# Substitutions in a minibinder against a Bacillaceae phenylacetic acid degradation protein

The target is a phenylacetic acid degradation protein from Bacillaceae, possibly a single domain of it.

Target sequence: MTVKYATLEERFNASPFFAHLGFKLLQGDKDGIVLELPIKKHLINTNGTVHGGVYATMLDNIMSISVRDVVNKDIVTVNLNVNYFAAIQKGVLIGKAKILQQGYRIVTCEGEVTNEEGDVLAKATGVFKVKHSTGG

Starting minibinder: DKKDLTLEEQLDAQRMLNMIQAILRLMENDDDDGDFTEEDYQLVQNLFQEFEEKYGEAFYLFLN

Structure prediction before any mutation:
């Protein structure tokens, strides 16, 4: 019996590392896939703001999840380009992604991380390669 | 009158160029899953066209 994840939330939870960090994946009809991360002590650098790596991780995950949902195949991140606009110390980080174009082997995507009020904290674009290799 | 690019527009243009460059490099070097298809080439063409439409005149001067 092959293990199949029934929802995107279940597929994300197969990553104990991200669950441990406190990520919460929401899948809604109106807003699509949303990634939330309550800001906690372990995410804060010595300057009292969220580590830049947290934003990059959120963006890669929300974009990868969104692409995998569309293509339903394994993917590889080819390129991630992130810009950071603002620092934050508390609240909830909200990540969203949008597929820009879908080719056969290539998918382009954009993502952003906001606070609860919609202020943009980081933006990214991503290029993903789709693995079509099945042995036949 | 055309305006100079804002900082946000400059960053967006740079992200678009970085995407295009990453895809072109992938197409030139990657052969482990078979050939790229017309859908993939059209995707790249669309990106070039979008970049030119949004930023061609202003960003062209910046690049040269």
């Amino acid at each position: 019996m092959t293990v199949k994840y029934a929802t995107l939330e279940e597929r994300f939870n197969a990553s104990p590392f991200f669950a441990h960090l406190g990520f919460k994946l929401l899948q809604g009809d109106k807003d699509g896939i949303v990634l939330e991360l309550p800001i906690k002590k372990h995410l804060i650098n010595t300057n009292g703001t969220v580590h830049g790596g947290v934003y990059a991780t959120m963006l890669d995950n929300i974009m990868s999840i969104s692409v995998r949902d569309v293509v339903n195949k394994d993917i590889v991140t080819v390129n991630l380009n992130v810009n950071y606009f603002a620092a934050i110390q508390k609240g909830v980080l909200i990540g969203k992604a949008k597929i820009l174009q879908q080719g056969y082997r290539i998918v382009t995507c954009e993502g952003e991380v906001t606070n609860e009020e919609g202020d943009v904290l980081a933006k990214a674009t991503g290029v993903f390669k789709v693995k079509h290799s099945t042995g036949g | 009158d055309k305006k100079d690019l804002t900082l946000e527009e400059q960053l967006d243009a740079q992200r678009m160029l970085n995407m295009i460059q990453a895809i072109l490099r992938l197409m030139e070097n990657d052969d482990d899953d078979g050939d790229f298809t017309e859908e993939d080439y059209q995707l790249v063409q669309n990106l070039f066209q979008e970049f030119e439409e949004k930023y061609g005149e202003a960003f062209y001067l910046f690049l040269n």

All structures and outcomes are computed rather than measured, so every statement about binding is a prediction from a modeled interface.

## Trial 1: Asp40Ser

Asp40Ser, in the binder's second helix, is predicted to destabilize the complex severely. Asp40 lies against the target loop at Tyr104, Arg105 and Ile106 and hydrogen-bonds to its backbone. With serine, no reliable bound arrangement emerges, probably because a short, neutral side chain cannot replace a carboxylate accepting bonds from backbone amides. The starting design is retained.

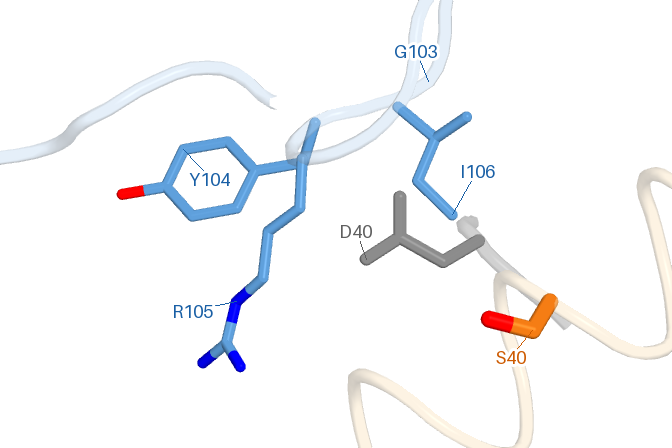
Asp40Ser beside target Gly103, Tyr104, Arg105 and Ile106, with the old side chain in gray, the new one in orange and target residues in blue. These views use one predicted model apiece and draw its polar contacts as dashes; a bond that most other predictions lack is treated as absent in the text.

## Trial 2: Met16His

With Met16His, in the first helix, predicted affinity rises. Met16 has no consistent partner, whereas histidine rests against Thr125 on a target strand. Binder Arg15 also gains contact with target Asn81 and Lys123, although binder Leu43 loses a backbone hydrogen bond with target Gln101. The compact, polar ring may suit this partly polar surface. His16 is carried forward.

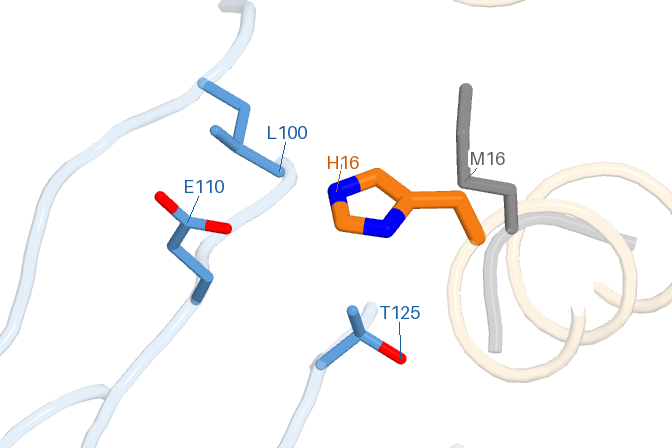
Met16His with target Leu100, Glu110 and Thr125.

## Trial 3: Leu47Lys and Glu50Ile

Leu47Lys and Glu50Ile, both in the second helix, together underperform the best design so far in silico. Lys47 keeps leucine's contact with target Gln101 and adds a hydrogen bond to target Thr108. Isoleucine, however, cannot make Glu50's hydrogen bond to Gln101, and binder Asn46 loses its own. Weaker polar pairing with that glutamine may outweigh the new bond. Neither substitution is kept.

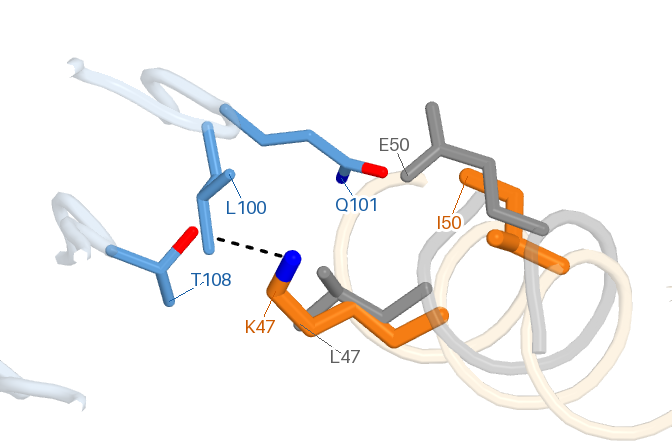
Leu47Lys and Glu50Ile with target Leu100, Gln101 and Thr108.

## Trial 4: Ala22Gly

Predicted affinity falls with Ala22Gly, in the first helix. Alanine's methyl group touches target Asn79, and glycine leaves that contact empty. A salt bridge from binder Asp33 to target Lys129 also disappears. Glycine may both remove packing and loosen the helix, and Ala22 stays.

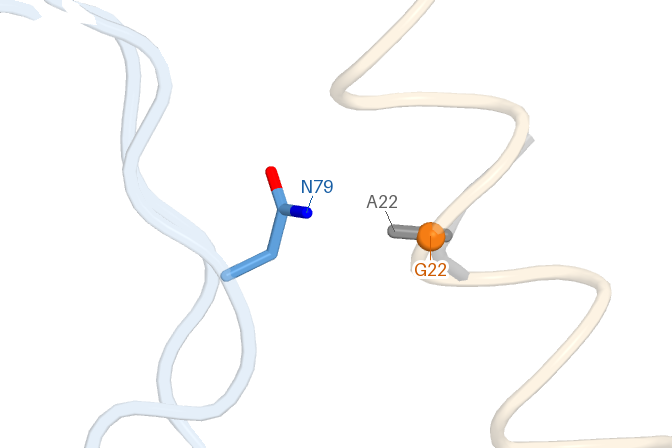
Ala22Gly beside target Asn79.

## Trial 5: Arg15Thr and Met19Leu

The first-helix pair Arg15Thr and Met19Leu is predicted to destabilize the complex greatly. Arg15 spans target Asn81, Asn83 and Lys123 through Thr125, hydrogen-bonding with Asn83 and Thr125. Met19 covers target Leu100, Thr108, Thr125 and Val127. The variant cannot be placed dependably on the target. Shorter, branched side chains may fail to reach across these strands, but their separate effects are unknown. Both are discarded.

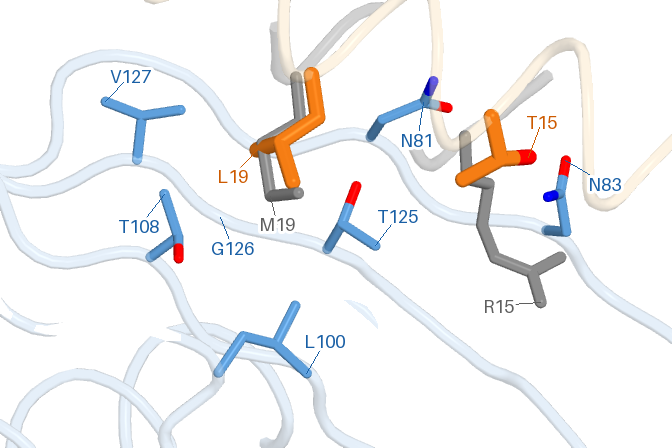
Arg15Thr and Met19Leu with target Asn81, Asn83, Leu100, Thr108, Thr125 and Val127.

## Trial 6: Asp33Gly and Phe36Ile

Asp33Gly and Phe36Ile, in the loop between the helices, give a much lower predicted affinity. Glycine removes Asp33's salt bridge to target Lys129. Phe36 lies against target Arg105 and Ile106, whereas isoleucine only grazes Ile106. Binder Asp35 forms a new salt bridge to Arg105, apparently too little to offset the lost charge pairing and aromatic packing. The pair is dropped.

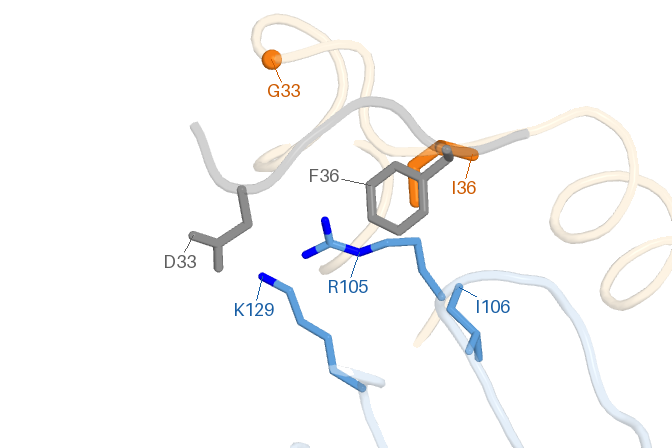
Asp33Gly and Phe36Ile with target Arg105, Ile106 and Lys129.

## Trial 7: Gly34Lys and Asp40Glu

Combining Gly34Lys in the loop with Asp40Glu in the second helix underperforms by a wide margin in silico. Gly34 makes a backbone hydrogen bond with target Arg105, and Asp40 holds the backbone of the same target loop. The variant yields no trustworthy complex. Glutamate may be too long for aspartate's bonding geometry, or lysine may strain the loop and repel Arg105. Neither is kept.

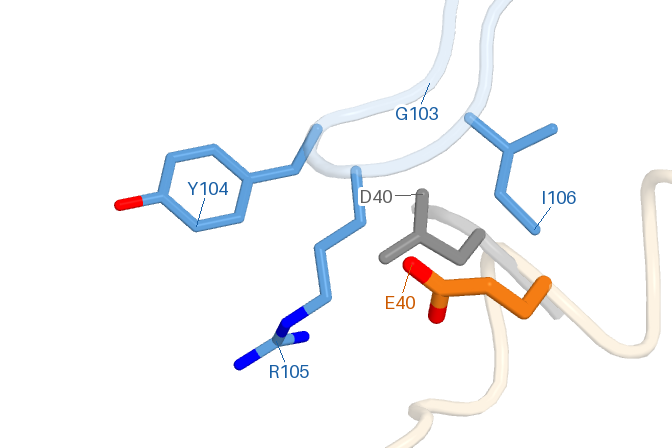
Asp40Glu with target Gly103, Tyr104, Arg105 and Ile106.

## Trial 8: Arg15His

Predicted affinity falls sharply with Arg15His, in the first helix. Histidine preserves the hydrogen bond to target Asn83 but loses contact with target Lys123 and the backbone hydrogen bond with target Thr125. Binder His16 also leaves Thr125. Although the change removes a like-charge approach to Lys123, arginine's reach appears to matter more. Arg15 stays.

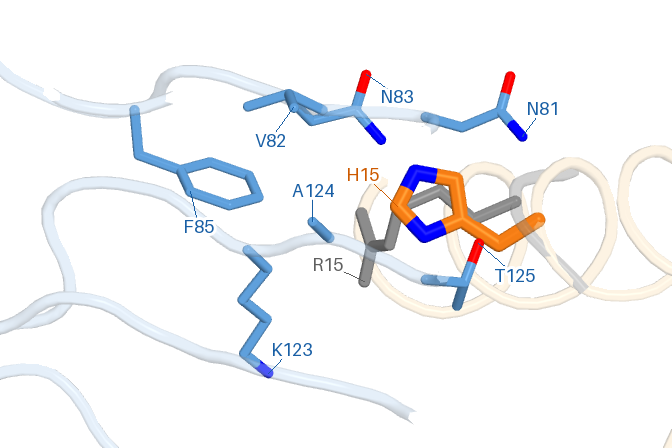
Arg15His with target Asn81, Asn83, Lys123, Ala124 and Thr125.

## Trial 9: Arg15Lys and Leu47Ser

Arg15Lys in the first helix and Leu47Ser in the second are together predicted to destabilize the complex strongly. Lysine covers the same target residues as arginine without the hydrogen bonds to Asn83 and Thr125. Serine scarcely reaches target Gln101, which leucine touches, and binder Leu11 loses its packing against target Asn83 and Phe85. Either helix could account for the decline, and both substitutions are discarded.

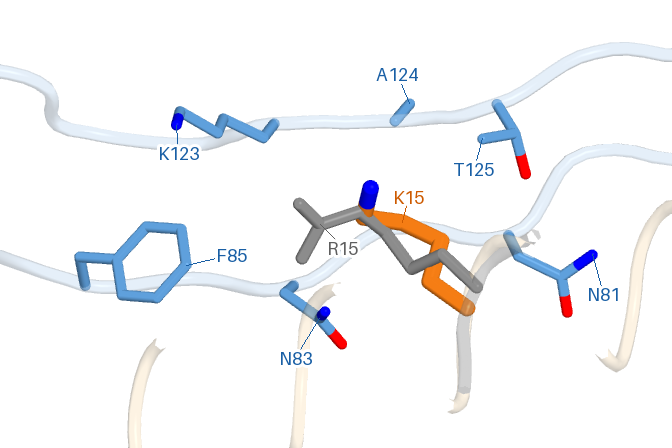
Arg15Lys with target Asn81, Asn83, Phe85, Lys123, Ala124 and Thr125.

## Trial 10: Ile23Val and Thr37Tyr

Ile23Val in the first helix and Thr37Tyr in the loop together outperform the best design so far in silico. Valine keeps isoleucine's hydrophobic contacts with target Ile106 and Val127, and tyrosine, like threonine, lies against target Tyr104. A broader aromatic surface there could help, but the contacts do not explain the gain, and some are lost, including binder Gly34's bond with target Arg105. Both substitutions are carried forward.

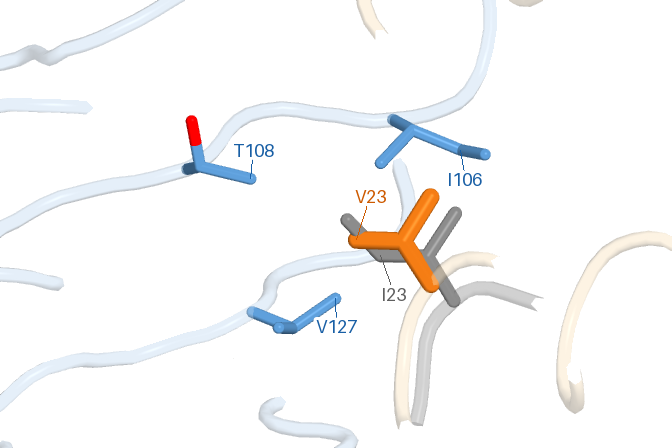
Ile23Val with target Ile106, Thr108 and Val127.

## Trial 11: Arg15Lys and Tyr37Arg

Predicted affinity is lower with Arg15Lys in the first helix and Tyr37Arg in the loop. Lysine retains the backbone hydrogen bond with target Thr125 but lacks arginine's bond to target Asn83. Arg37 keeps tyrosine's contact with target Tyr104 and adds a hydrogen bond to it. The result fits a preference for arginine at position 15, though losing the aromatic ring may also contribute. Neither change is kept.

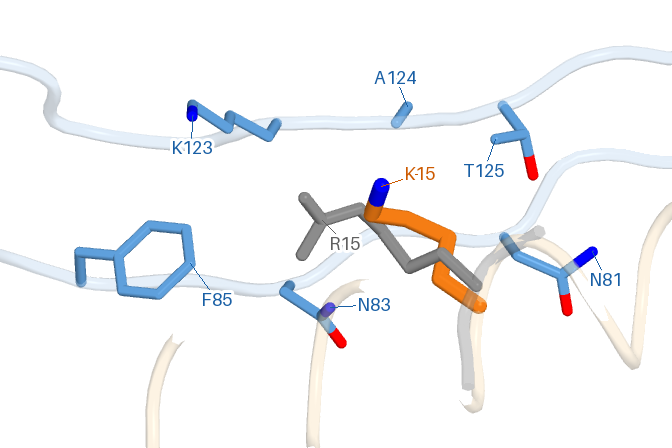
Arg15Lys beside target Asn81, Asn83, Lys123 and Thr125.

## Trial 12: Leu43Ala

Leu43Ala, in the second helix, leaves predicted affinity essentially unchanged. Leucine touches target Gln101, Gln102, Gly103 and Ile106, whereas alanine only skims Gln101 through Gly103. Binder Asp40 gains contact with Gly103, and binder Asp30 loses its salt bridge to target Lys129. Leucine's bulk thus appears dispensable, but with no gain the substitution is not adopted here.

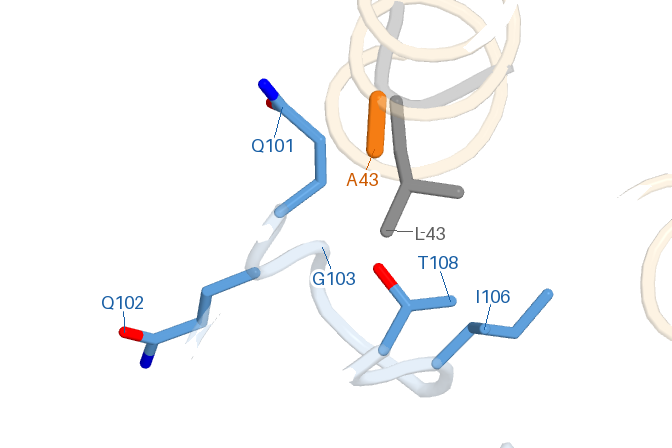
Leu43Ala with target Gln101, Gln102, Gly103 and Ile106.

## Trial 13: His16Leu

His16Leu, in the first helix, is predicted to destabilize the complex severely. In the best design so far, His16 touches target Thr125 and also hydrogen-bonds to target Glu110. Leucine cannot donate that bond, and no credible binding mode is found. Since histidine also outperforms methionine in silico, the site appears to favor a polar donor over a hydrophobic side chain. His16 stays.

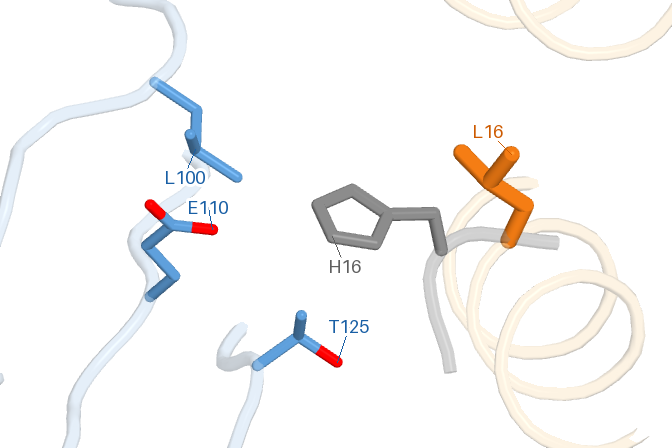
His16Leu with target Leu100, Glu110 and Thr125.

## Trial 14: Leu43Ala and Phe48Leu

The second-helix pair Leu43Ala and Phe48Leu performs about as well in silico as the best design so far. Alanine again gives up leucine's contact with target Ile106 and only brushes target Gln101 through Gly103. Neither phenylalanine nor leucine at position 48 consistently meets the target, which may explain why that change adds little. The pair is not adopted.

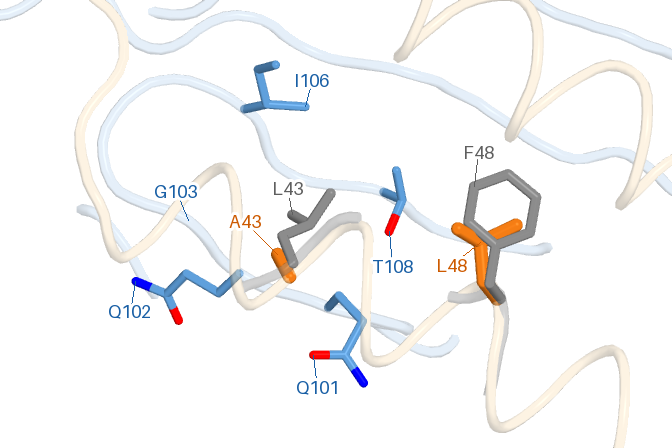
Leu43Ala and Phe48Leu, with target Gln101, Gln102, Gly103 and Ile106.

## Trial 15: Leu11Glu and Leu43Phe

With Leu11Glu in the first helix and Leu43Phe in the second, predicted affinity falls steeply. Glutamate largely loses leucine's packing against target Asn83 and Phe85. Phe43 keeps leucine's partners, adds target Thr108 and forms a backbone hydrogen bond with target Gln101, but binder Asp40 loses its bonds to the backbone of target Tyr104 and Arg105. The larger ring may displace Asp40, or the new charge may suit Phe85 poorly. Both are discarded.

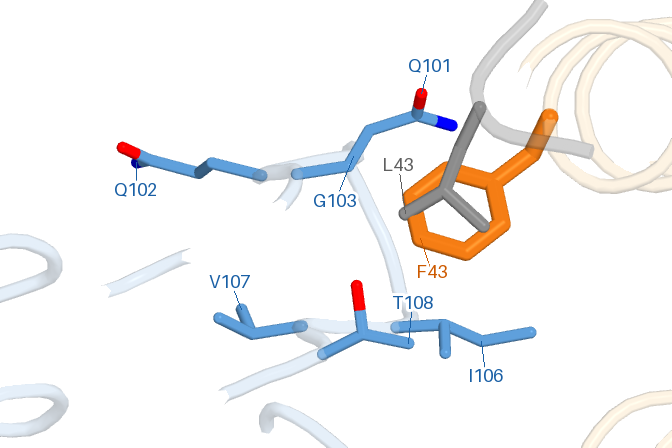
Leu43Phe with target Gln101, Gln102, Gly103, Ile106 and Thr108.

## Trial 16: Glu39Leu and Leu47Lys

Glu39Leu and Leu47Lys, both in the second helix, greatly underperform in silico. Glu39 touches target Gly103 and Tyr104, while leucine reaches only Gly103. Lys47 nearly loses Leu47's contact with target Gln101, and the hydrogen bonds from binder Asn46 and Glu50 to Gln101 vanish. Trial 3 shows a similar loss, suggesting that lysine disturbs this group, although it is never tested alone. Neither is kept.

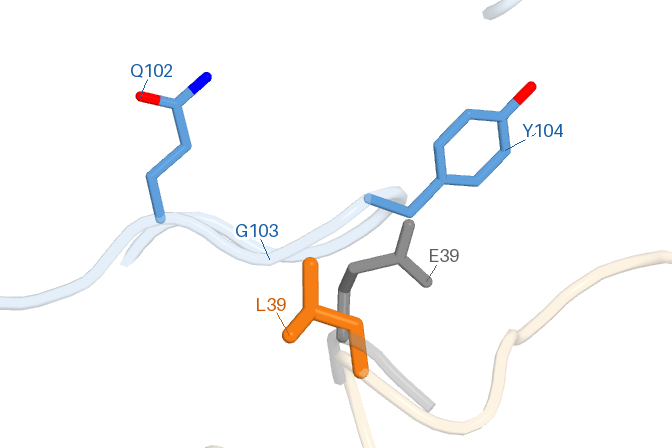
Glu39Leu with target Gln102, Gly103 and Tyr104.

## Trial 17: Leu17Ala and Leu43Ala

Leu17Ala in the first helix and Leu43Ala in the second are together predicted to stabilize the complex. Neither leucine nor alanine at position 17 has a consistent target partner. Ala43 keeps only target Gln101 among leucine's contacts, binder Asp40 gains target Gly103, and binder Glu50 loses its bond to Gln101. Because Leu43Ala alone is neutral, the gain probably involves Leu17Ala, alone or in combination, through an effect the contacts do not reveal. Both are carried forward.

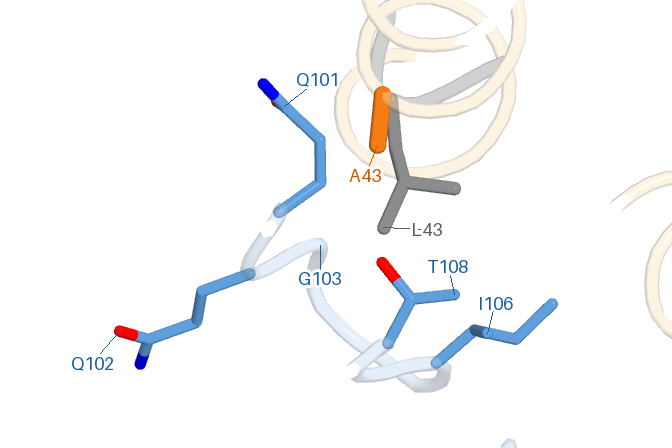
Leu43Ala beside target Gln101, Gln102, Gly103, Ile106 and Thr108.

## Final design and the target's preferences

The best design overall carries Met16His, Leu17Ala, Ile23Val, Thr37Tyr and Leu43Ala. Its interface is modeled with confidence, and its predicted affinity is much higher than that of the starting design.

Final minibinder: DKKDLTLEEQLDAQRHANMIQAVLRLMENDDDDGDFYEEDYQAVQNLFQEFEEKYGEAFYLFLN

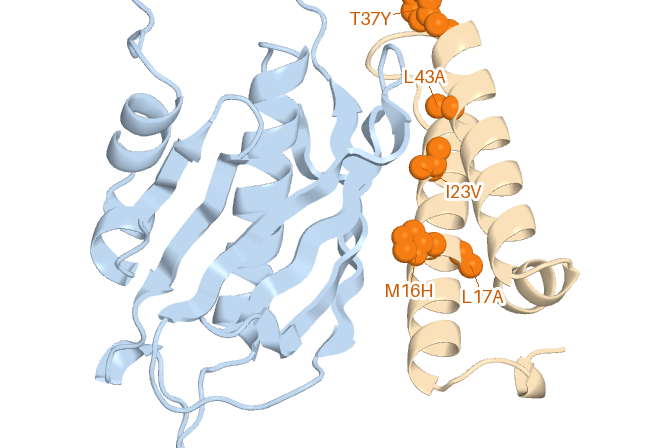
The whole final complex, with the target in pale blue, the binder in pale orange and side chains that differ from the start as orange spheres.

The clearest preferences in the predictions are polar. They favor aspartate at binder position 40 for the backbone of target Tyr104 through Ile106, arginine at 15 for target Asn83 and the Lys123–Thr125 strand, and histidine at 16 for target Glu110 and Thr125. Every variant replacing one of these underperforms in silico.

Around them, the predictions favor a methyl group at binder position 22 against target Asn79. Evidence from paired substitutions, which is less certain, supports Leu11 against target Phe85, Met19 and Val23 over the target's Leu100–Ile106–Val127 patch, and aromatic residues at 36 and 37 in the loop facing target Tyr104 and Arg105. The final model also pairs binder Asp30 with target Arg105 and Lys129, and binder Asn46 and Leu47 with target Gln101. Alanine suffices at binder positions 17 and 43.

The predictions disfavor serine at binder position 40, histidine at 15, leucine at 16 and glycine at 22. More tentatively, they argue against lysine at 15 or 47, and against added bulk at 43 that could cost Asp40 its hold on the target loop.